Client: The target is large ribosomal subunit protein uL22: MIQKNKNFATAKAKSIRVSPRKLNLVASFIRNMKVSEALVQLTFSPKRIAKIVKDCLQSAIANAENNLGLDIDRLIITKATVGKSVVMKRIMPRAKGRATRINKFFSNLYITVTEKEDN

The starting nanobody is: EVQLVESGGGLVQPGGSLTLSCAASGSDFSRLDLAWYRQAPGKKRELVAGITSSGVTGYMDSVKGRFTISRDNAKNSVYLQMNSLRAEDTAVYYCTAVPYFFELGEKRQYWGQGTLVTVSS

Computed backbone of the complex, before any changes:
């Protein structure tokens, strides 16, 4: 069912195996871009996590088009935020019987696209 | 493995037009994301225009409204129509391709040899 009185759509990607700081560098880069420009920039970004961000953005675009009937050509990324999801604490074996505690960060990514008038 | 061959560069006066072509081989063209980069003397290579495998296009700000990227999947080719050329558009233009999905851990990006565009009064 399409809700025509809503001009934005959201998508999230959970449990991304990257620190919130590193993920936010990419998220902040695309904030306030037109979705078409952001897709191209993410496609050709050398950063490994850019594909994960691109997939989440594509989900938000699909939600806007298919569920709300919004015009893709007028979508702008109005929110791209990162949340800390899970910190897995692991013990890594070391040589000579020592062990080191390490933290493994997981992050959540939230993308909102909003239909705006061209100008 | 993807091979890319650019053509269409040359000398043109300001305000003129050129069409760059890039022929791709060695992979399913319909799965490629394609772009044009340029590198002017003494400057870093920069993204000019891109087109995804689904046809979504994007342009750098300085070329919007003047340049148009397009693709022809039947001819395995991507094109850059450049209108209203300016002296600052002088650069070597490179075609590049990225397959949509590949092996985890490494992103493969393929490049052509480049074609020179000179805009001179």
């Amino acid at each position: 069912m399409i809700q025509k009185n809503k001009n934005f759509a959201t998508a999230k990607a959970k449990s991304i195996r990257v620190s919130p700081r590193k993920l936010n560098l990419v998220a902040s880069f695309i904030r306030n871009m037109k979705v078409s420009e952001a897709l191209v920039q993410l496609t050709f970004s050398p950063k490994r996590i850019a594909k994960i961000v691109k997939d989440c953005l594509q989900s938000a675009i699909a939600n806007a088009e298919n569920n709300l009937g919004l015009d893709i050509d007028r979508l702008i990324i109005t929110k791209a935020t990162v949340g800390k999801s899970v910190v897995m604490k692991r013990i890594m074996p070391r040589a000579k019987g020592r062990a080191t505690r390490i933290n493994k960060f997981f992050s959540n990514l939230y993308i909102t696209v909003t239909e705006k008038e061209d100008n | 493995e993807v091979q890319l061959v650019e053509s269409g560069g040359g000398l043109v006066q300001p305000g003129g037009s050129l069409t760059l072509s890039c022929a791709a081989s060695g992979s399913d063209f319909s799965r490629l994301d394609l772009a044009w980069y340029r590198q002017a003397p003494g400057k870093k290579r920069e993204l000019v225009a891109g087109i995804t495998s689904s046809g979504v296009t994007g342009y750098m700000d300085s070329v919007k409204g003047r340049f148009t990227i397009s693709r022809d999947n039947a001819k395995n080719s991507v094109y850059l129509q450049m209108n209203s050329l300016r002296a600052e558009d002088t650069a070597v233009y490179y075609c590049t391709a990225v397959p949509y999905f590949f092996e985890l851990g490494e992103k493969r990006q393929y490049w052509g040899q480049g074609t020179l565009v000179t805009v001179s009064s």

Consultant: All the structures and binding effects we discuss are computed predictions, and none is measured.

Client: Numbering sequentially along each chain, the first candidate changes the binder's phenylalanine 101 to tyrosine, in CDR3. What happens?

Consultant: The starting design has no reliable pose, so its residues have no assignable contacts. Predicted affinity stays about the same. Tyr101 makes no lasting contact with the target, which may be why the added hydroxyl matters little. The start remains the current lead.

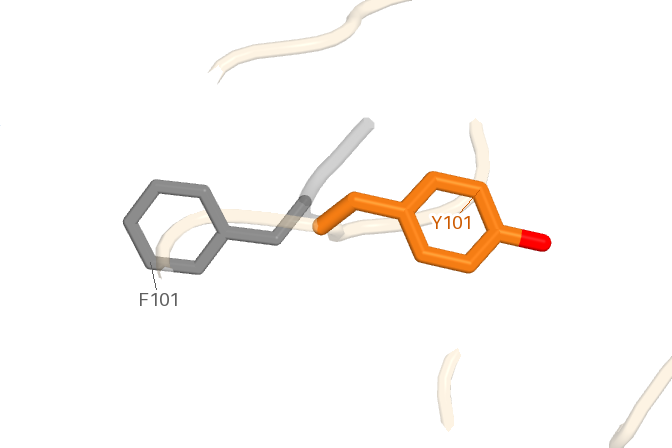
Phenylalanine 101 to tyrosine, with the old side chain gray and the new one orange; target residues, blue in close-ups, are too distant to appear here. Only one of the repeated predictions is pictured each time, with dashes for its possible hydrogen bonds; the text follows the consensus of the predictions, so the two can differ.

Client: What about glycine 50 to proline, in CDR2?

Consultant: Predicted affinity is lower, and the pose remains uncertain. Proline restricts the backbone and removes an amide hydrogen, so it may distort a site suited to glycine.

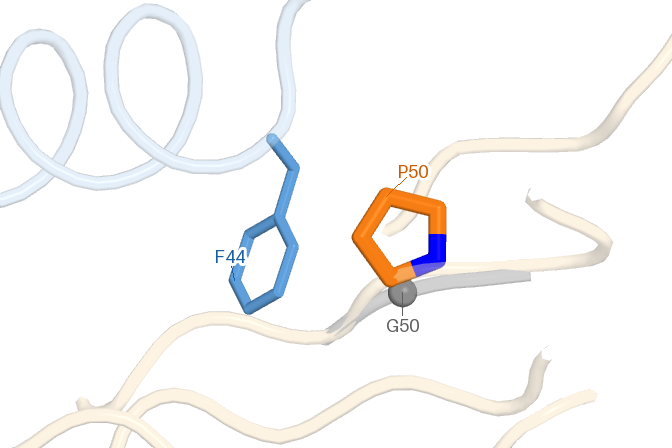
Glycine 50 to proline, with target Phe44.

Client: And glycine 50 to tyrosine?

Consultant: This also gives lower predicted affinity than the start, with no dependable pose. Tyrosine lacks proline's backbone restriction, so a simpler explanation for both is that there is little room for a side chain.

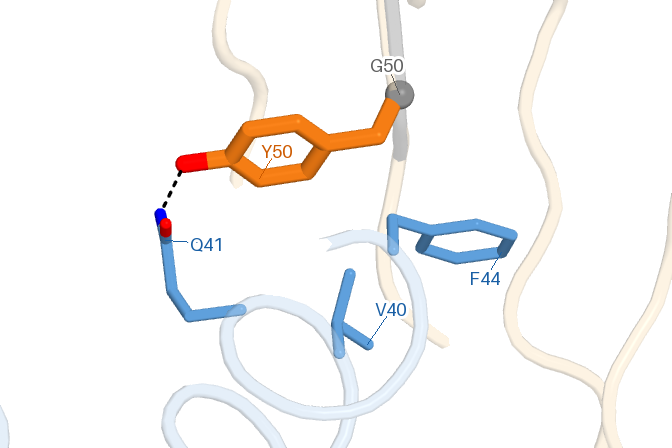
Glycine 50 to tyrosine, with target Val40, Gln41 and Phe44.

Client: Further along CDR2, how does threonine 52 to aspartate fare?

Consultant: It comes out lower in predicted affinity. The binder still has no clear placement, so I can only suggest that a negative charge, which is costly to bury, suits this position poorly.

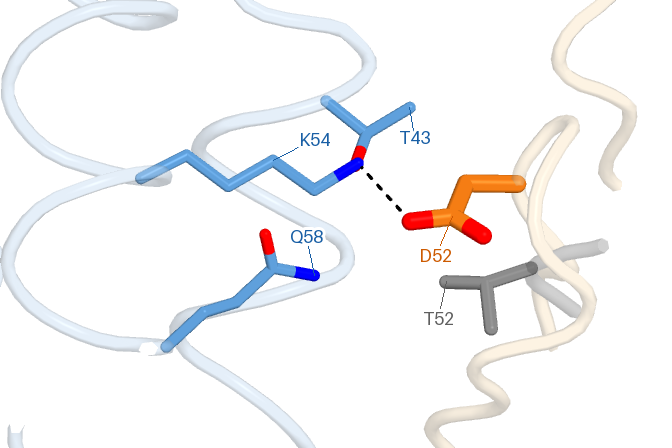
Threonine 52 to aspartate, with target Thr43, Lys54 and Gln58.

Client: What does glycine 50 to phenylalanine do?

Consultant: Predicted affinity is lower than for the start, and the pose is unresolved. Since both aromatic replacements lose ground, the ring's bulk is a likelier cause than tyrosine's hydroxyl.

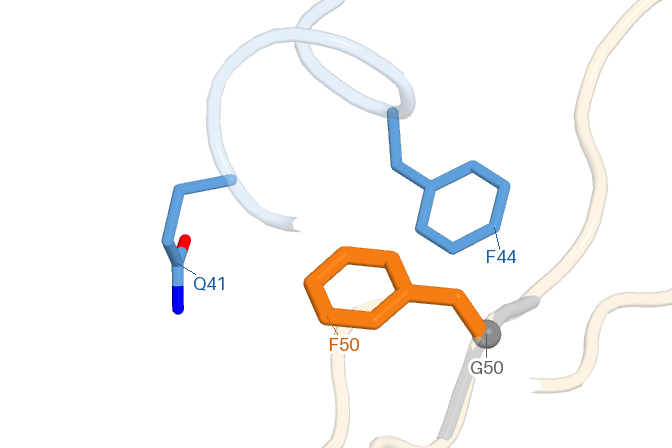
Glycine 50 to phenylalanine, with target Gln41 and Phe44.

Client: The next candidate pairs glycine 58 to arginine in CDR2 with phenylalanine 101 to asparagine in CDR3. How does it compare?

Consultant: The pair has lower predicted affinity. One replacement adds a long, positive side chain, and the other trades an aromatic ring for a small polar amide. There is no trustworthy pose to interpret, and either could be responsible.

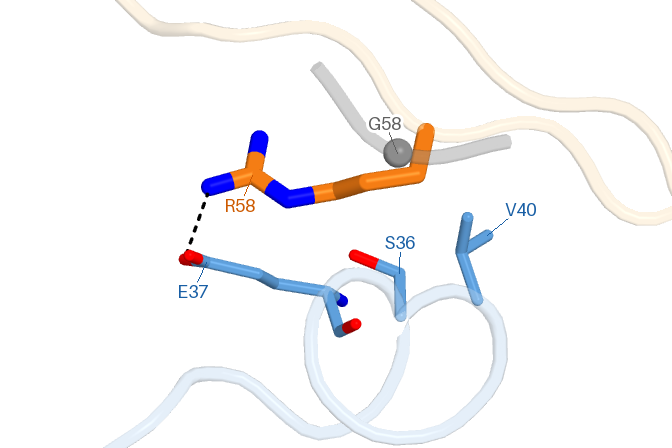
Glycine 58 to arginine, with target Ser36, Glu37 and Val40.

Client: How about arginine 108 to tyrosine, in CDR3?

Consultant: Against the start, predicted affinity is lower. A flexible, charged side chain gives way to a neutral ring, but without a settled pose, contacts cannot explain the loss.

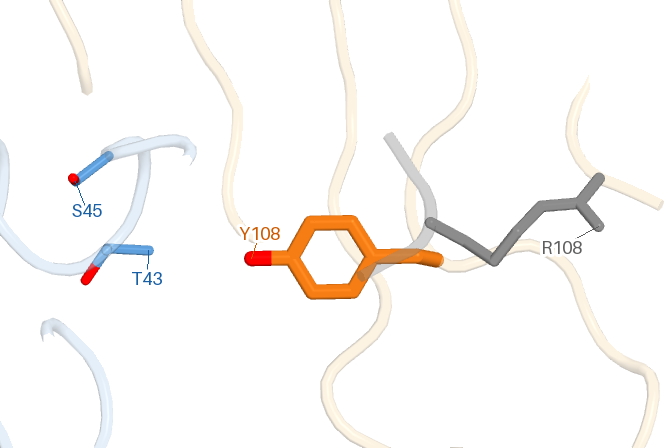
Arginine 108 to tyrosine, with target Thr43 and Ser45.

Client: Suppose aspartate 33 to tyrosine in CDR1 comes with tyrosine 59 to histidine in CDR2?

Consultant: Together they leave predicted affinity lower and the placement doubtful. Position 33 loses its charge and grows, while position 59 takes a smaller, more polar ring. I cannot separate their effects.

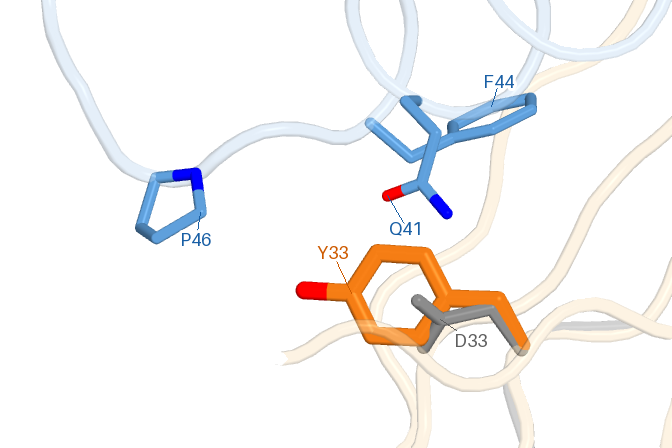
Aspartate 33 to tyrosine, with target Gln41, Phe44 and Pro46.

Client: What follows from leucine 34 to methionine, in CDR1?

Consultant: Predicted affinity is essentially unchanged, and no firm pose emerges. This position usually points into a nanobody's core, where one hydrophobic side chain can plausibly stand in for another of similar size. The current lead keeps Leu34.

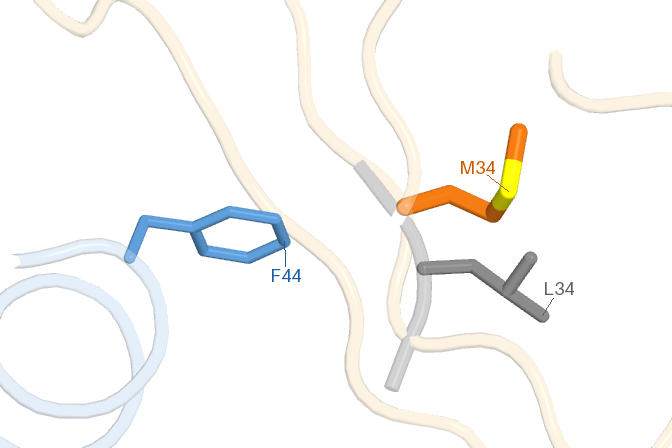
Leucine 34 to methionine, with target Phe44.

Client: And glycine 58 to glutamate, alone?

Consultant: The result is lower predicted affinity, again without a reliable pose. Both candidates with a long, charged residue at 58 fall behind, which hints at a problem with size or charge, though only this one isolates the position.

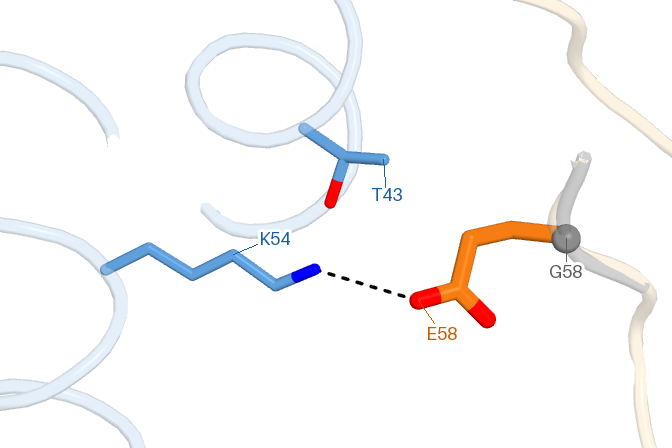
Glycine 58 to glutamate, with target Thr43 and Lys54.

Client: Next is glycine 58 to alanine together with lysine 107 to arginine, in CDR3. What do the predictions say?

Consultant: Neither old residue has assignable contacts in the start. Predicted affinity is higher, and this becomes the current lead, with both replacements carried forward. The binder now has a defined pose against a target helix. Its Ala58 rests on target Glu37 and Val40, while its Arg107 donates a hydrogen bond to the backbone of target Thr43.

A methyl group may fill a shallow space that cannot take a long, charged chain, and arginine offers more hydrogen bond donors than lysine. Both are plausible contributions, but neither replacement can take the credit alone.

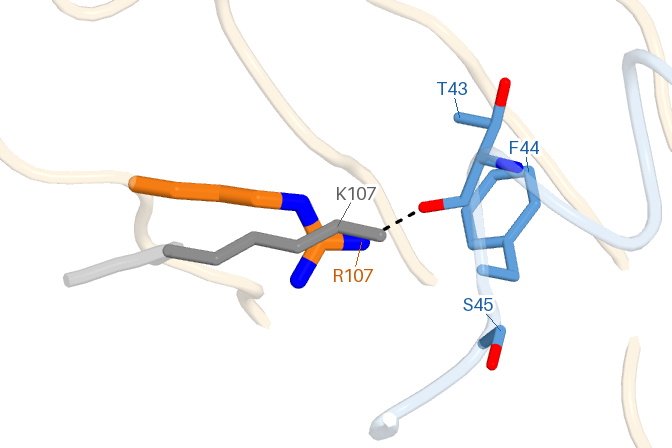
Lysine 107 to arginine, with target Thr43, Phe44 and Ser45.

Client: On that background, what about threonine 52 to leucine?

Consultant: In the current lead, Thr52 only grazes target Val40. With leucine, predicted affinity is much higher, making this the current lead. Leu52 nestles against Leu39, Val40 and Thr43 on the target helix. Its longer, nonpolar side chain probably covers this largely hydrophobic patch better, which also fits the loss with aspartate.

Elsewhere, binder Arg107 adds hydrogen bonds to the backbone of target Phe44 and Ser45. A salt bridge between binder Lys64 and target Glu37 disappears, so it seems dispensable.

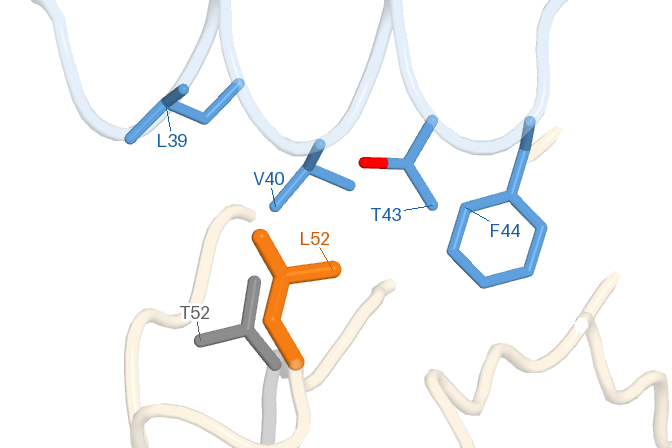
Threonine 52 to leucine, with target Leu39, Val40, Thr43 and Phe44.

Client: With Leu52 in place, how does glycine 50 to arginine do?

Consultant: Gly50 makes only glancing contact with target Val40. Predicted affinity is far lower with arginine, and the binder loses its defined pose. Alongside proline, tyrosine and phenylalanine, this suggests that glycine's value lies in leaving space for the target helix to approach. A residue with little contact is not necessarily free to change.

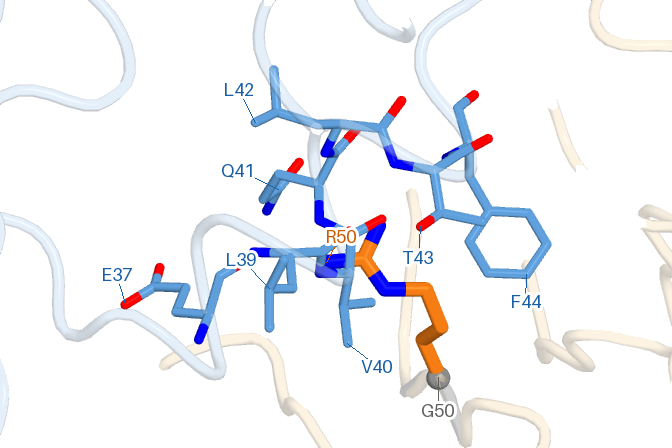
Glycine 50 to arginine, with target residues including Glu37, Val40, Thr43 and Phe44.

Client: What happens with proline 99 to glutamate, in CDR3?

Consultant: Pro99 has no persistent contact with the target. The replacement gives higher predicted affinity and joins the current lead. Glu99 has no persistent contact either, but its neighbour Tyr100 now lies against target Lys51. Releasing proline's backbone constraint may let the loop bring that ring into position. The benefit looks indirect, with no sign of a salt bridge from the glutamate to the target.

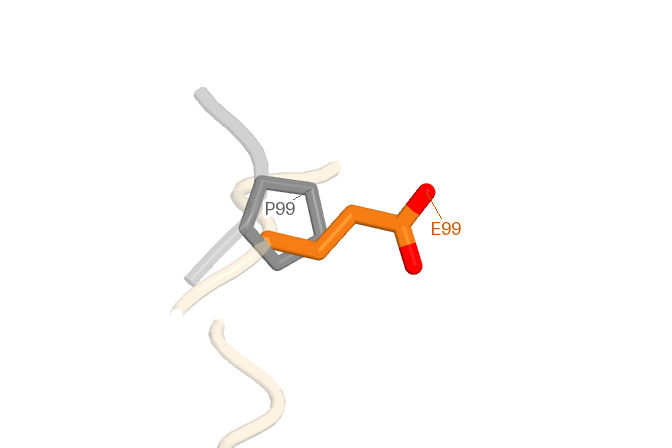
Proline 99 to glutamate, with no target residue near enough to be drawn.

Client: How about leucine 52 to tryptophan?

Consultant: Leu52 sits against target Leu39, Val40 and Thr43. Predicted affinity is much lower with tryptophan. Trp52 keeps Val40 and Thr43 but exchanges Leu39 for Phe44, and the pose shifts.

Binder Asp33 moves from target Thr43 to Phe44, binder Tyr37 hydrogen bonds to the Phe44 backbone, and binder Leu47 meets target Val40. Meanwhile, binder Val56 loses target Ser36 and binder Ala58 loses target Glu37. The large ring probably pushes CDR2 out of its fit, and the new contacts do not compensate.

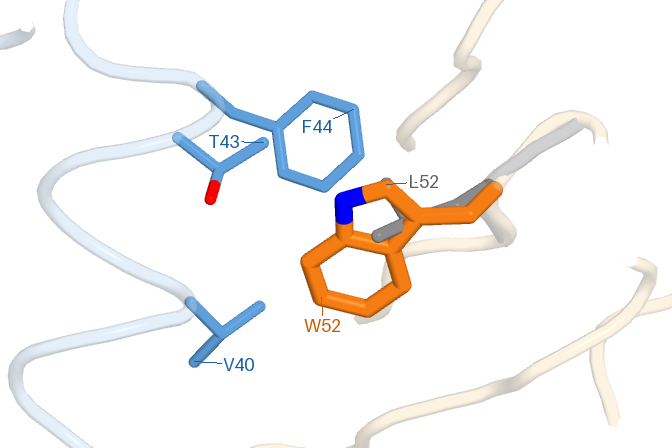
Leucine 52 to tryptophan, with target Val40, Thr43 and Phe44.

Client: And aspartate 33 to proline, in CDR1?

Consultant: Asp33 leans on target Thr43 in the current lead. This candidate is far lower in predicted affinity. Pro33 touches both Thr43 and Phe44, but binder Asp61 now lies near target Glu37, bringing negative charges together. That repulsion, or proline's constraint on the CDR1 backbone, may outweigh the extra packing.

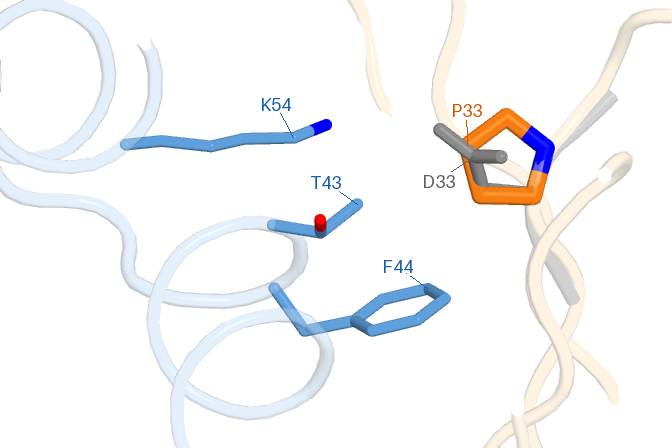
Aspartate 33 to proline, with target Thr43, Phe44 and Lys54.

Client: Another candidate combines valine 56 to leucine in CDR2 with glutamine 109 to isoleucine in CDR3. Where does it land?

Consultant: Val56 contacts target Ser36 and Leu39, while Gln109 just brushes target Phe44. The combination has much lower predicted affinity than the current lead. Leu56 retains Ser36 but loses Leu39, and Ile109 makes no consistent contact. Valine's compact shape may fit the helix better, although the replacement at 109 could also cause the loss.

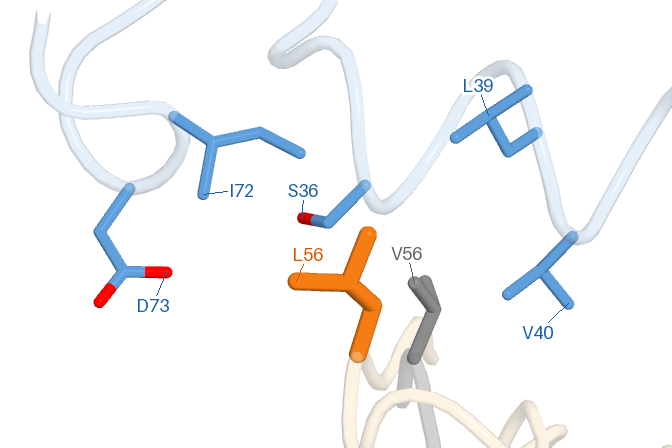
Valine 56 to leucine, with target residues including Ser36, Leu39 and Val40.

Client: What about leucine 52 to phenylalanine?

Consultant: Leu52 again starts out covering target Leu39, Val40 and Thr43. Phenylalanine leaves predicted affinity far lower, and the binder can no longer be placed reliably. Taken with tryptophan, this suggests that being hydrophobic is not enough: the patch seems to suit a branched aliphatic side chain better than a broad, rigid ring.

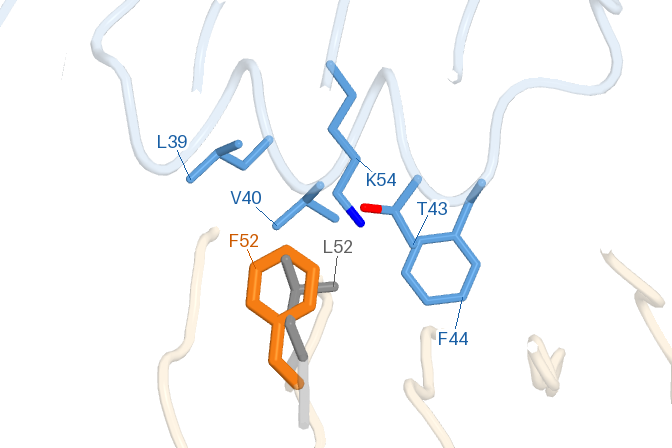
Leucine 52 to phenylalanine, with target Leu39, Val40, Thr43, Phe44 and Lys54.

Client: And threonine 96 to tryptophan with arginine 107 to valine, both in CDR3?

Consultant: Thr96 rests against target Phe44, and Arg107 hydrogen bonds to the backbone of target Thr43 and Ser45. Predicted affinity is much lower, and no dependable pose remains. Tryptophan may crowd the space for Phe44, and valine's side chain cannot form hydrogen bonds. Either or both could explain the drop.

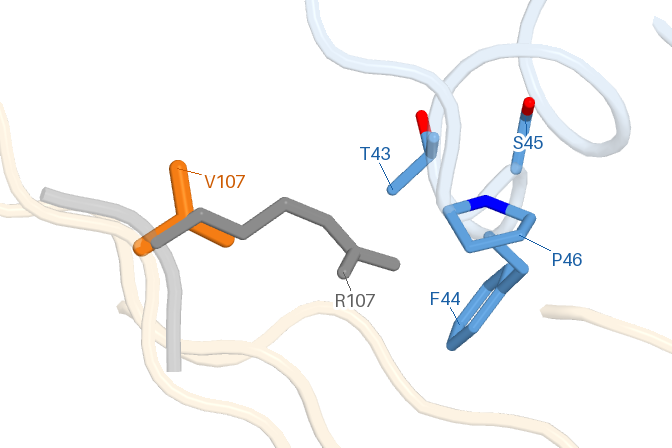
Arginine 107 to valine, with target Thr43, Phe44, Ser45 and Pro46.

Client: Which candidate ranks best overall?

Consultant: It is the one carrying threonine 52 to leucine, glycine 58 to alanine, proline 99 to glutamate and lysine 107 to arginine. Its predicted affinity is far higher than that of the start, and its interface is modelled with confidence.

Its sequence is: EVQLVESGGGLVQPGGSLTLSCAASGSDFSRLDLAWYRQAPGKKRELVAGILSSGVTAYMDSVKGRFTISRDNAKNSVYLQMNSLRAEDTAVYYCTAVEYFFELGERRQYWGQGTLVTVSS

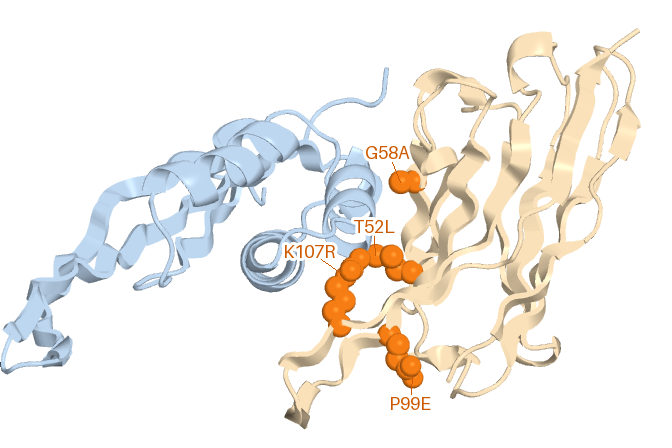
The whole final complex, with the target pale blue, the binder pale orange and the side chains that differ from the start as orange spheres.

Client: So what does this target want from a binder?

Consultant: The predictions favor compact, nonpolar side chains along the target helix from Ser36 to Phe44. The clearest case is binder Leu52, covering target Leu39, Val40 and Thr43. Beside it, binder Val56 meets target Ser36 and Leu39, binder Ala58 meets target Glu37 and Val40, and binder Asp33 adds packing against target Thr43. The target's Phe44 is cradled by binder Ala35, Tyr37, Thr96 and Val98, though no candidate isolates their contributions.

In CDR3, the favored design has a long hydrogen bond donor, Arg107, reaching the target backbone at Thr43 and Ser45. It also has glutamate instead of proline at 99, with the aromatic Tyr100 against target Lys51.

The predictions favor keeping glycine at binder position 50, and they argue against aspartate or aromatic rings at 52, glutamate at 58, proline at 33 and tyrosine at 108. More tentatively, since these replacements come in pairs, they discourage enlarging 56 or 96 and removing the donor at 107. On this surface, they favor a close fit over added bulk.